The starting design is an antibody Fv that sits against a nonstructural protein from an unclassified member of the Microviridae, possibly a single domain of it. All structures and binding effects here are computed estimates and would need to be confirmed by experiment.

Target: MTQRAVLAVFDSAVQAYGQPIFVAHVGAGVRSFQDEVQRPAQDNSLHMHSEDYHLSHIADYDEETGAFTVPREGVRVLIRGKDVPKKEHQA

Starting design: VH: EVQLVESGGSVVQPGRALRLSCAASGITFSNYFMYWVRQAPGKGLEWLGYIFNSGGEAYYADSVKGRFTISRDNSKNTLYLQMNSLRIEDTAVYYCAKEGGTPRYFEWYMDVWGQGTTVTVSS VL: QSVLTQPRSVSGSPGQSVTISCTGTSSDGVNLDEISWYQQHPGKAPKFMIYDVSKRASGVPDRFSGSKSGNTASLIISGLQAEDEADYYCSSYTDTYETVFGGGTQLTVL

The two are predicted to dock like this:
């Protein structure tokens, strides 16, 4: 198996997905999404408006054939921005 | 020295409920996904599911979906398994396990395991 | 039934080498590039041994090694010692990102 999970962040304020990312396991994408939600910056809308975003598993990609397929369990929300704990900025 | 210690295993009748706990020490528990794995007597390891480090989302093997619930309390460094509608085939040693990653990088494999707690379902 | 097939048992003499195989099927979508191996002594929890097919976990002796060819991963134990007598499980994740374990292999040291 040479499958990649294809994940994308949904922005509910504009009702659209952002650019997809490719990861070996959905858990890696969840960790990356949490890190970005927790990164404090004024120009980071995932941090500033986390309640508007969620990360979805939108496709699987077969590296051997170049095929994209719908995930076996369907397109689904992996994690919502509002459920990511806020980290203290200091230290 | 990362340690995971399961508790709450007992002998129960079919149809009853039981909650297991897994206490973590020696790590920042809230950084890591956590797993439950069980092993029936004389049988192999069976993955039951996992929960994100944030605690908001959990995923389950088909064999327990709808009956078991994984949760965590990061303020208490504790992972939970709520088992409802228990069946004789749920008799097993139950292990919790930690993802093998770092705070920044997820790894799916299980680098630290608890000692297990035994659940026996019998009438 | 596991989607990762292991022999039920293997045996060897002290100082020899043994190989434990772990074979996936294409229909089950198992990721053989991500194979991990665990050792379990009777009455004990599993111990993490190998990840990413061939990388040893911290503290694992270099007489334990891993490889892959085609759809079969292998755990190789050289210089066999009495304490190596245990059950060994391969593990990976599926195309739905669920973890699976092989059925386990009982190693006997004669």
């Amino acid at each position: 198996m040479t499958q990649r999970a294809v994940l994308a962040v949904f922005d509910s304020a504009v009702q659209a997905y952002g650019q997809p990312i490719f990861v070996a396991h959905v858990g890696a994408g969840v960790r990356s999404f949490q890190d970005e939600v927790q990164r404090p910056a004024q120009d980071n809308s995932l941090h500033m408006h986390s309640e508007d975003y969620h990360l979805s598993h939108i496709a699987d990609y077969d590296e051997e054939t170049g095929a994209f397929t719908v995930p076996r369990e369907g397109v689904r929300v992996l994690i919502r921005g509002k459920d990511v704990p806020k980290k203290e900025h200091q230290a | 020295e990362v340690q995971l210690v399961e508790s709450g295993g007992s002998v129960v009748q079919p149809g009853r409920a039981l909650r297991l706990s897994c206490a973590a020490s020696g790590i920042t528990f809230s950084n890591y996904f956590m797993y439950w794995v069980r092993q029936a007597p004389g049988k192999g390891l069976e993955w039951l599911g996992y929960i994100f480090n944030s605690g908001g989302e959990a995923y389950y093997a088909d064999s327990v979906k709808g009956r078991f619930t994984i949760s965590r309390d990061n303020s208490k460094n504790t992972l939970y398994l709520q088992m409802n509608s228990l069946r004789i085939e749920d008799t097993a040693v139950y292990y919790c396990a930690k993802e093998g990653g770092t705070p920044r990088y997820f790894e799916w494999y299980m680098d630290v395991w608890g000692q297990g707690t035994t659940v026996t379902v019998s009438s | 039934q596991s989607v990762l097939t292991q022999p039920r048992s293997v045996s060897g003499s002290p100082g020899q080498s043994v190989t434990i195989s772990c074979t996936g099927t294409s229909s089950d979508g198992v990721n053989l590039d991500e194979i991990s191996w665990y050792q379990q002594h009777p009455g004990k929890a599993p111990k993490f041994m190998i990840y990413d097919v061939s990388k040893r976990a911290s503290g694992v002796p270099d007489r334990f090694s891993g490889s892959k060819s085609g759809n079969t991963a292998s755990l190789i134990i050289s210089g066999l010692q009495a304490e190596d007598e245990a059950d060994y499980y391969c593990s990976s994740y599926t195309d739905t990102y669920e973890t699976v374990f092989g059925g386990g292999t009982q190693l006997t040291v004669l």

Residues are numbered sequentially along each chain. The heavy chain covers a target helix: heavy-chain F33 and F106 lie against it, E99 forms a salt bridge with target R31, and N53 hydrogen-bonds to target Q34. Alongside, heavy-chain F52 rests on a hydrophobic patch. Light-chain Y97 hydrogen-bonds to target Q3, D60 and the backbone of A5, while light-chain D95 pairs with target R72.

Heavy-chain F52M leaves computed binding about the same. Methionine touches target V30, L78 and I79 just as phenylalanine does, suggesting that this patch accepts a flexible hydrophobic side chain as readily as a ring. The start remains the working design.

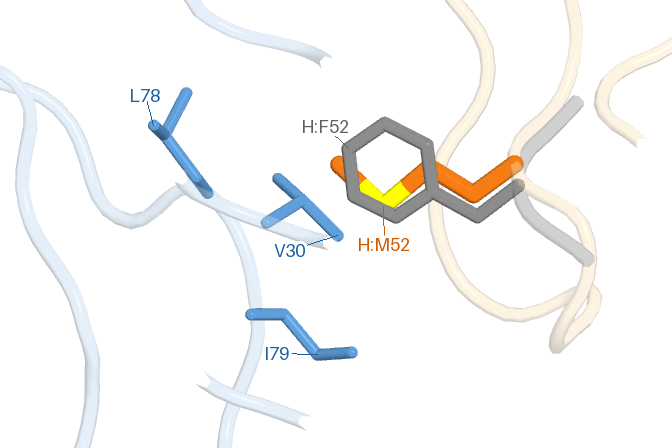
Heavy-chain F52M beside target V30, L78 and I79, with the old side chain gray, the new one orange and target residues blue. Each close-up shows one of several predicted models, with close polar atoms joined by dashes; the text counts only contacts that most of the models share.

Heavy-chain F52L with light-chain Y97F is predicted to bind far more weakly, and the mutant has no reliable pose. Phenylalanine lacks the hydroxyl that lets Y97 hydrogen-bond near target Q3 and D60. That is a plausible cause, but it cannot be separated from the effect of the leucine. Neither mutation is kept.

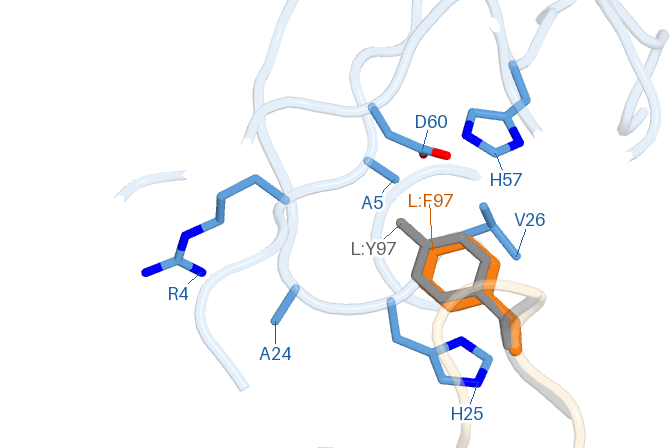
Light-chain Y97F among target A5, H25, V26, H57 and D60.

With heavy-chain E99D and light-chain G29A, computed binding goes down sharply, and both are dropped. The mutant cannot be placed with confidence. Aspartate keeps the charge but may be too short to reach target R31. Alternatively, alanine may strain the light-chain loop where glycine only grazes target M1.

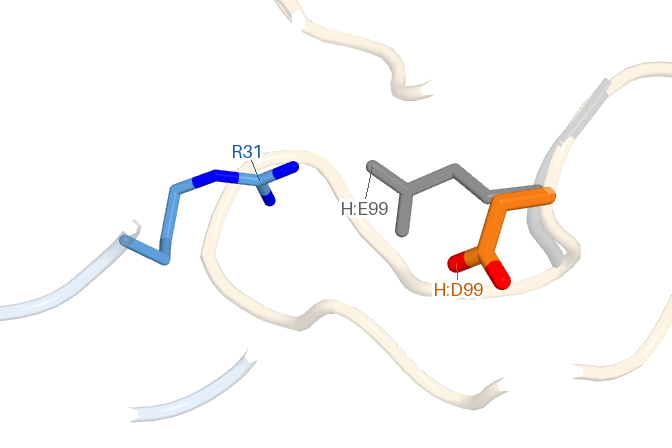
Heavy-chain E99D near target R31, laid onto the working design's pose.

Light-chain Y93G is predicted to destabilize the complex greatly and is rejected. The tyrosine lies against target H25, and without it no dependable pose emerges. Glycine probably both empties that space and loosens CDR-L3.

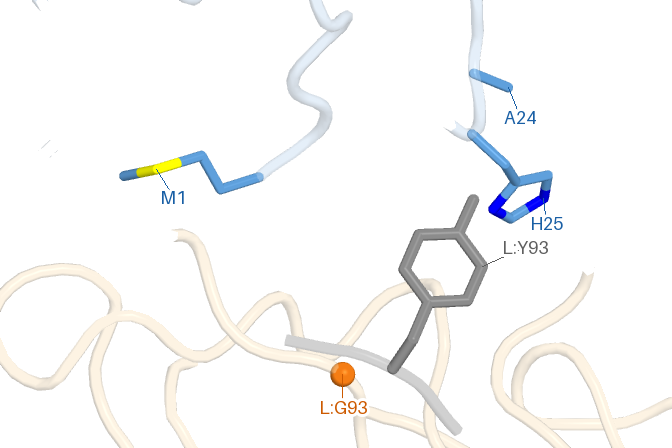
Light-chain Y93G with target M1, A24 and H25.

Predicted binding is weaker for heavy-chain S54D, so serine stays. Serine touches target P85, whereas aspartate finds no steady partner. The pose shifts, and heavy-chain N53 loses its hydrogen bond to target Q34. Repulsion from nearby target D83 may be responsible.

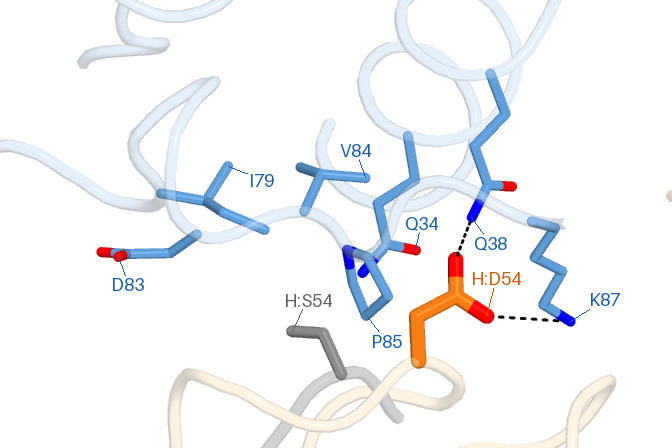
Heavy-chain S54D near target Q34, I79, D83 and P85.

Heavy-chain F106S sends computed binding far down and is discarded. This CDR-H3 phenylalanine spans target H25, G27, A28 and R31. The mutant's placement is uncertain, but a small polar side chain presumably leaves that face of the helix uncovered.

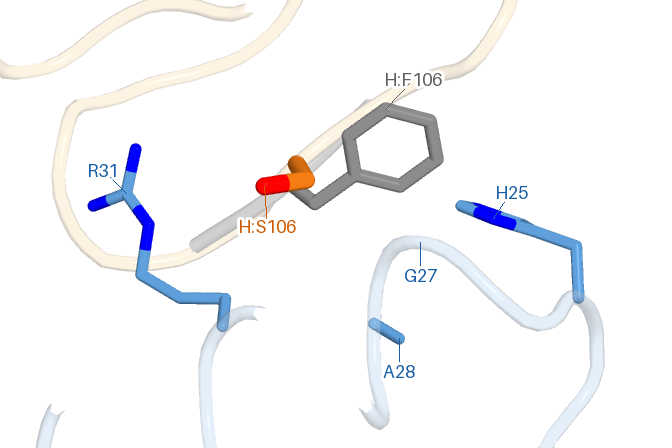
Heavy-chain F106S against target H25, G27, A28 and R31.

Heavy-chain E57M with light-chain D95Q leaves predicted binding essentially unchanged. Methionine removes a negative charge near target D83 and trades contact with target L78 for R76, which heavy-chain Y59 stops touching. Glutamine gives up the salt bridge to target R72, but keeps the backbone hydrogen bond to target Q3 and lies against M1 and Q3. Gains and losses may cancel, and the working design stays as it is.

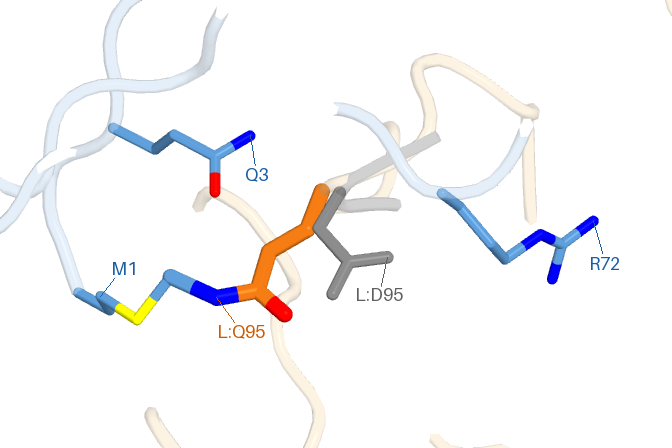
Light-chain D95Q with target M1, Q3 and R72.

The heavy-chain F106V mutant is predicted to bind much more weakly and is also set aside. It yields no trustworthy pose. Hydrophobicity alone seems insufficient to replace the ring's contacts with the helix when the rest of the binder is unchanged.

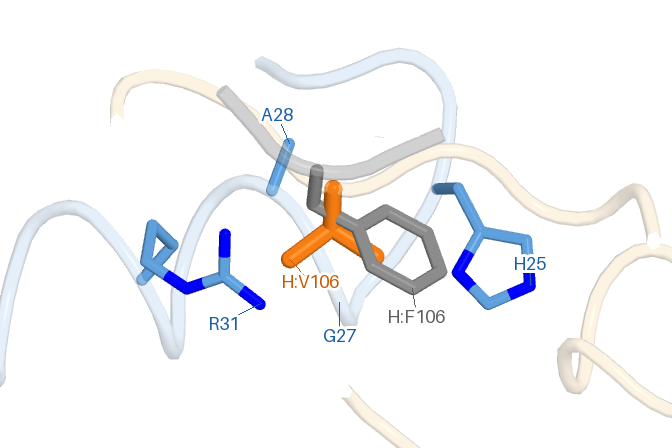
Heavy-chain F106V, laid onto the working design's pose, by target H25, G27, A28 and R31.

With heavy-chain Y32E, computed binding goes up, and this mutant becomes the working design. Both side chains only brush target R31, so direct contacts do not explain the gain, although a negative charge near arginine might help. Elsewhere, heavy-chain S54 moves from target P85 to I79 and D83.

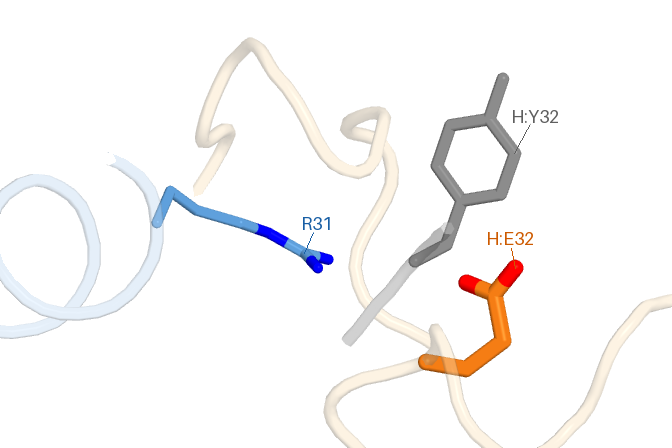
Heavy-chain Y32E near target R31.

Combining heavy-chain F106S with light-chain N31L makes predicted binding far weaker, and neither is retained. The original residues contact the target helix and target M1, respectively, and the mutant has no convincing pose. F106S already caused a large loss alone, so this says little about leucine except that it offers no rescue.

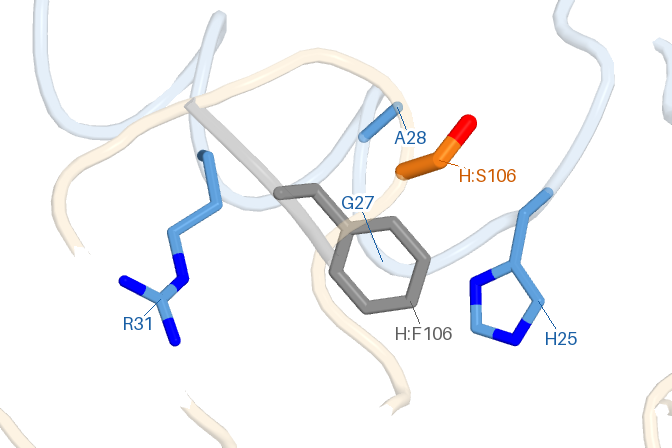
Heavy-chain F106S with target H25, G27, A28 and R31.

Light-chain G29S/Y97W is predicted to stabilize the complex, and both mutations are carried forward. Tryptophan keeps a hydrogen bond to target D60 and loses those to Q3 and A5, but its larger ring spreads onto target M1, R4 and A24. Serine, like glycine, hardly reaches target M1, though nearby light-chain S27 gains a backbone hydrogen bond to it. The broader packing is a likely contributor, but neither mutation is tested alone.

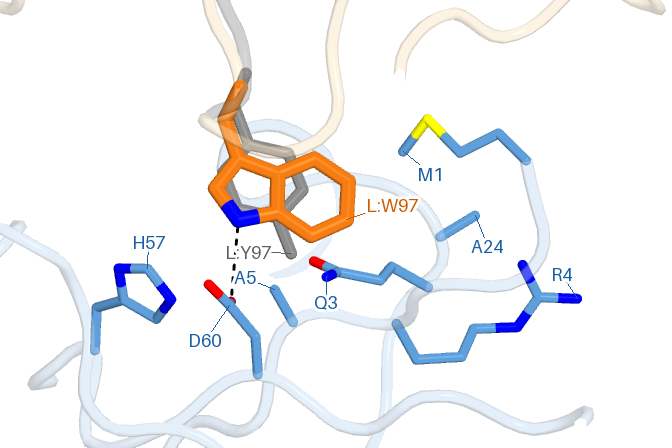
Light-chain Y97W among target M1, Q3, R4, A5, A24 and D60.

Heavy-chain S54Y/Y105R is predicted to bind more tightly and becomes the working design. Tyrosine at 54 retains the contacts with target I79 and D83 and extends to Q34, V84 and P85. Position 105 has no stable target contact before or after. A large neutral ring seems to suit the surface where aspartate fared poorly, although an indirect contribution from the arginine remains possible.

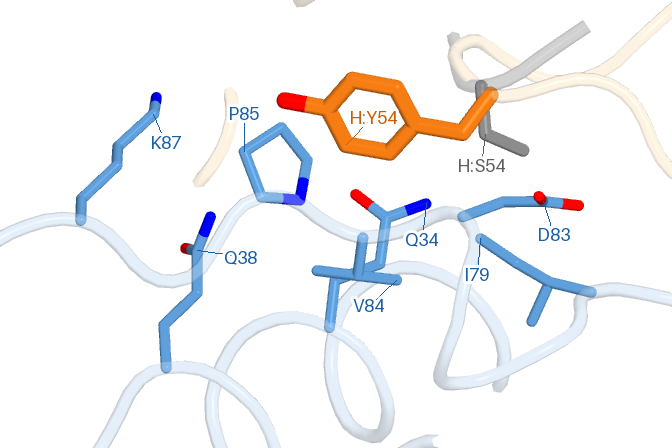
Heavy-chain S54Y beside target Q34, I79, D83, V84 and P85.

For heavy-chain E32Y/F106P with light-chain T94W, predicted binding is stronger, and all three are adopted. The restored Y32 only skims target R31. Proline touches target R31 instead of H25, G27 and A28, which heavy-chain W108 now covers, perhaps explaining why the phenylalanine can be spared here. Light-chain W94 lies against target R72, whereas threonine scarcely met target M1. CDR-L3 also sits differently, with light-chain T96 against target Q3, R4 and A5, and light-chain W97 against target V26, R72 and E73. No single mutation can be credited.

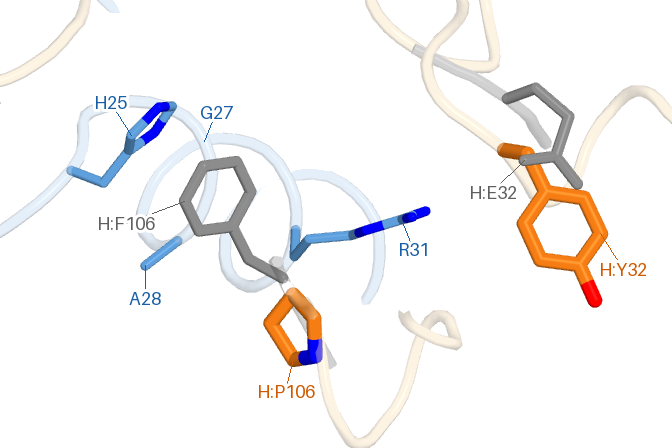
Heavy-chain E32Y/F106P with target H25, G27, A28 and R31.

Computed binding goes down steeply with light-chain Y93D/T96Y, which is not kept. Aspartate largely gives up the packing of Y93 on target M1, A24 and H25. Tyrosine at 96 gains a hydrogen bond to target Q3 but loses the backbone pairing with target V26, and heavy-chain W108 leaves target G27 and A28. The result echoes Y93G, though the added bulk at 96 may also matter.

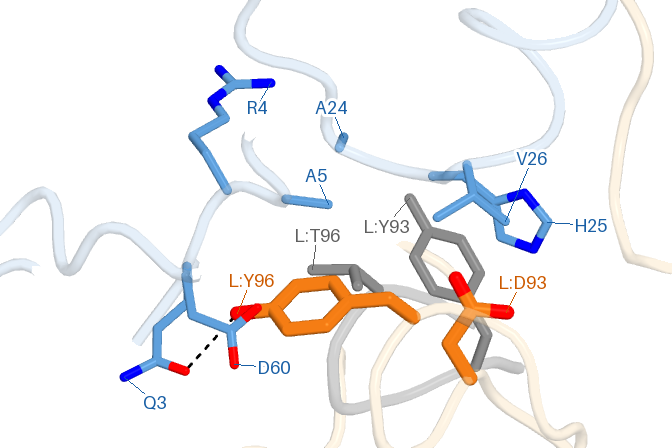
Light-chain Y93D/T96Y near target Q3, A24, H25, V26 and D60.

Heavy-chain N31D/T102G with light-chain E98T is predicted to bind more weakly, leaving the working design unchanged. The two heavy-chain positions meet target R31 much as before. Threonine reduces the light-chain E98 salt bridge with target R72 to a hydrogen bond, and heavy-chain E57 loses its packing on target L78 and its salt bridge to R80. These losses may outweigh a new salt bridge between heavy-chain D62 and target R72.

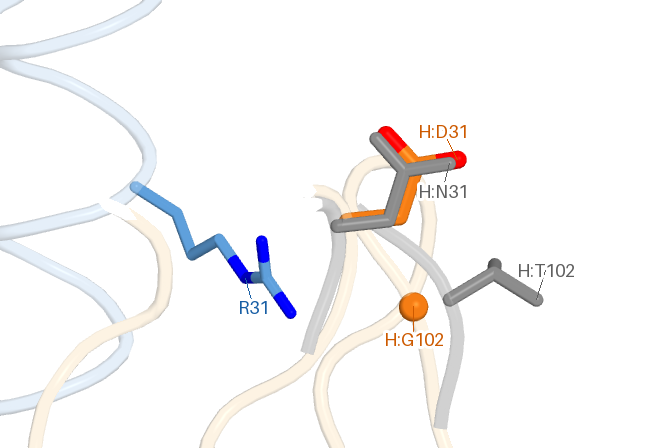
Heavy-chain N31D/T102G beside target R31.

The best design overall carries heavy-chain S54Y/Y105R/F106P and light-chain G29S/T94W/Y97W. It is predicted to bind far more tightly than the start, and its interface is modelled with confidence.

Final design: VH: EVQLVESGGSVVQPGRALRLSCAASGITFSNYFMYWVRQAPGKGLEWLGYIFNYGGEAYYADSVKGRFTISRDNSKNTLYLQMNSLRIEDTAVYYCAKEGGTPRRPEWYMDVWGQGTTVTVSS VL: QSVLTQPRSVSGSPGQSVTISCTGTSSDSVNLDEISWYQQHPGKAPKFMIYDVSKRASGVPDRFSGSKSGNTASLIISGLQAEDEADYYCSSYWDTWETVFGGGTQLTVL

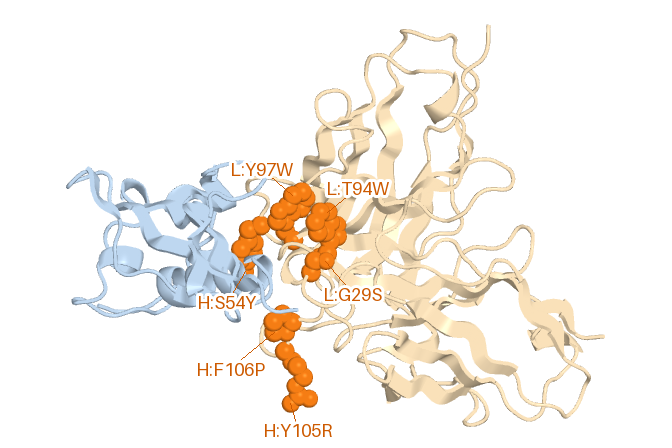
The whole final complex, with the target pale blue, the binder pale orange and side chains that differ from the start as orange spheres.

The predictions favor a binder that covers target H25 and the adjoining helix with aromatic side chains, here light-chain Y93 and heavy-chain F33 and W108, and gives target R31 and Q34 polar partners such as heavy-chain E99 and N53. Target V30 and L78 suit phenylalanine or methionine at heavy-chain 52, and the surface around target V84 and P85 appears to suit tyrosine at heavy-chain 54. In the favored CDR-L3, light-chain T96 pairs with the backbone of target V26, while light-chain W94, W97, D95 and E98 surround target R72 with rings and negative charge.

The predictions argue against aspartate at heavy-chain 54, against small or acidic replacements for light-chain Y93, and against removing the heavy-chain F106 ring unless another residue covers its patch. Heavy-chain E99D and light-chain Y97F also call for caution, though each lowered computed binding only in company with another mutation.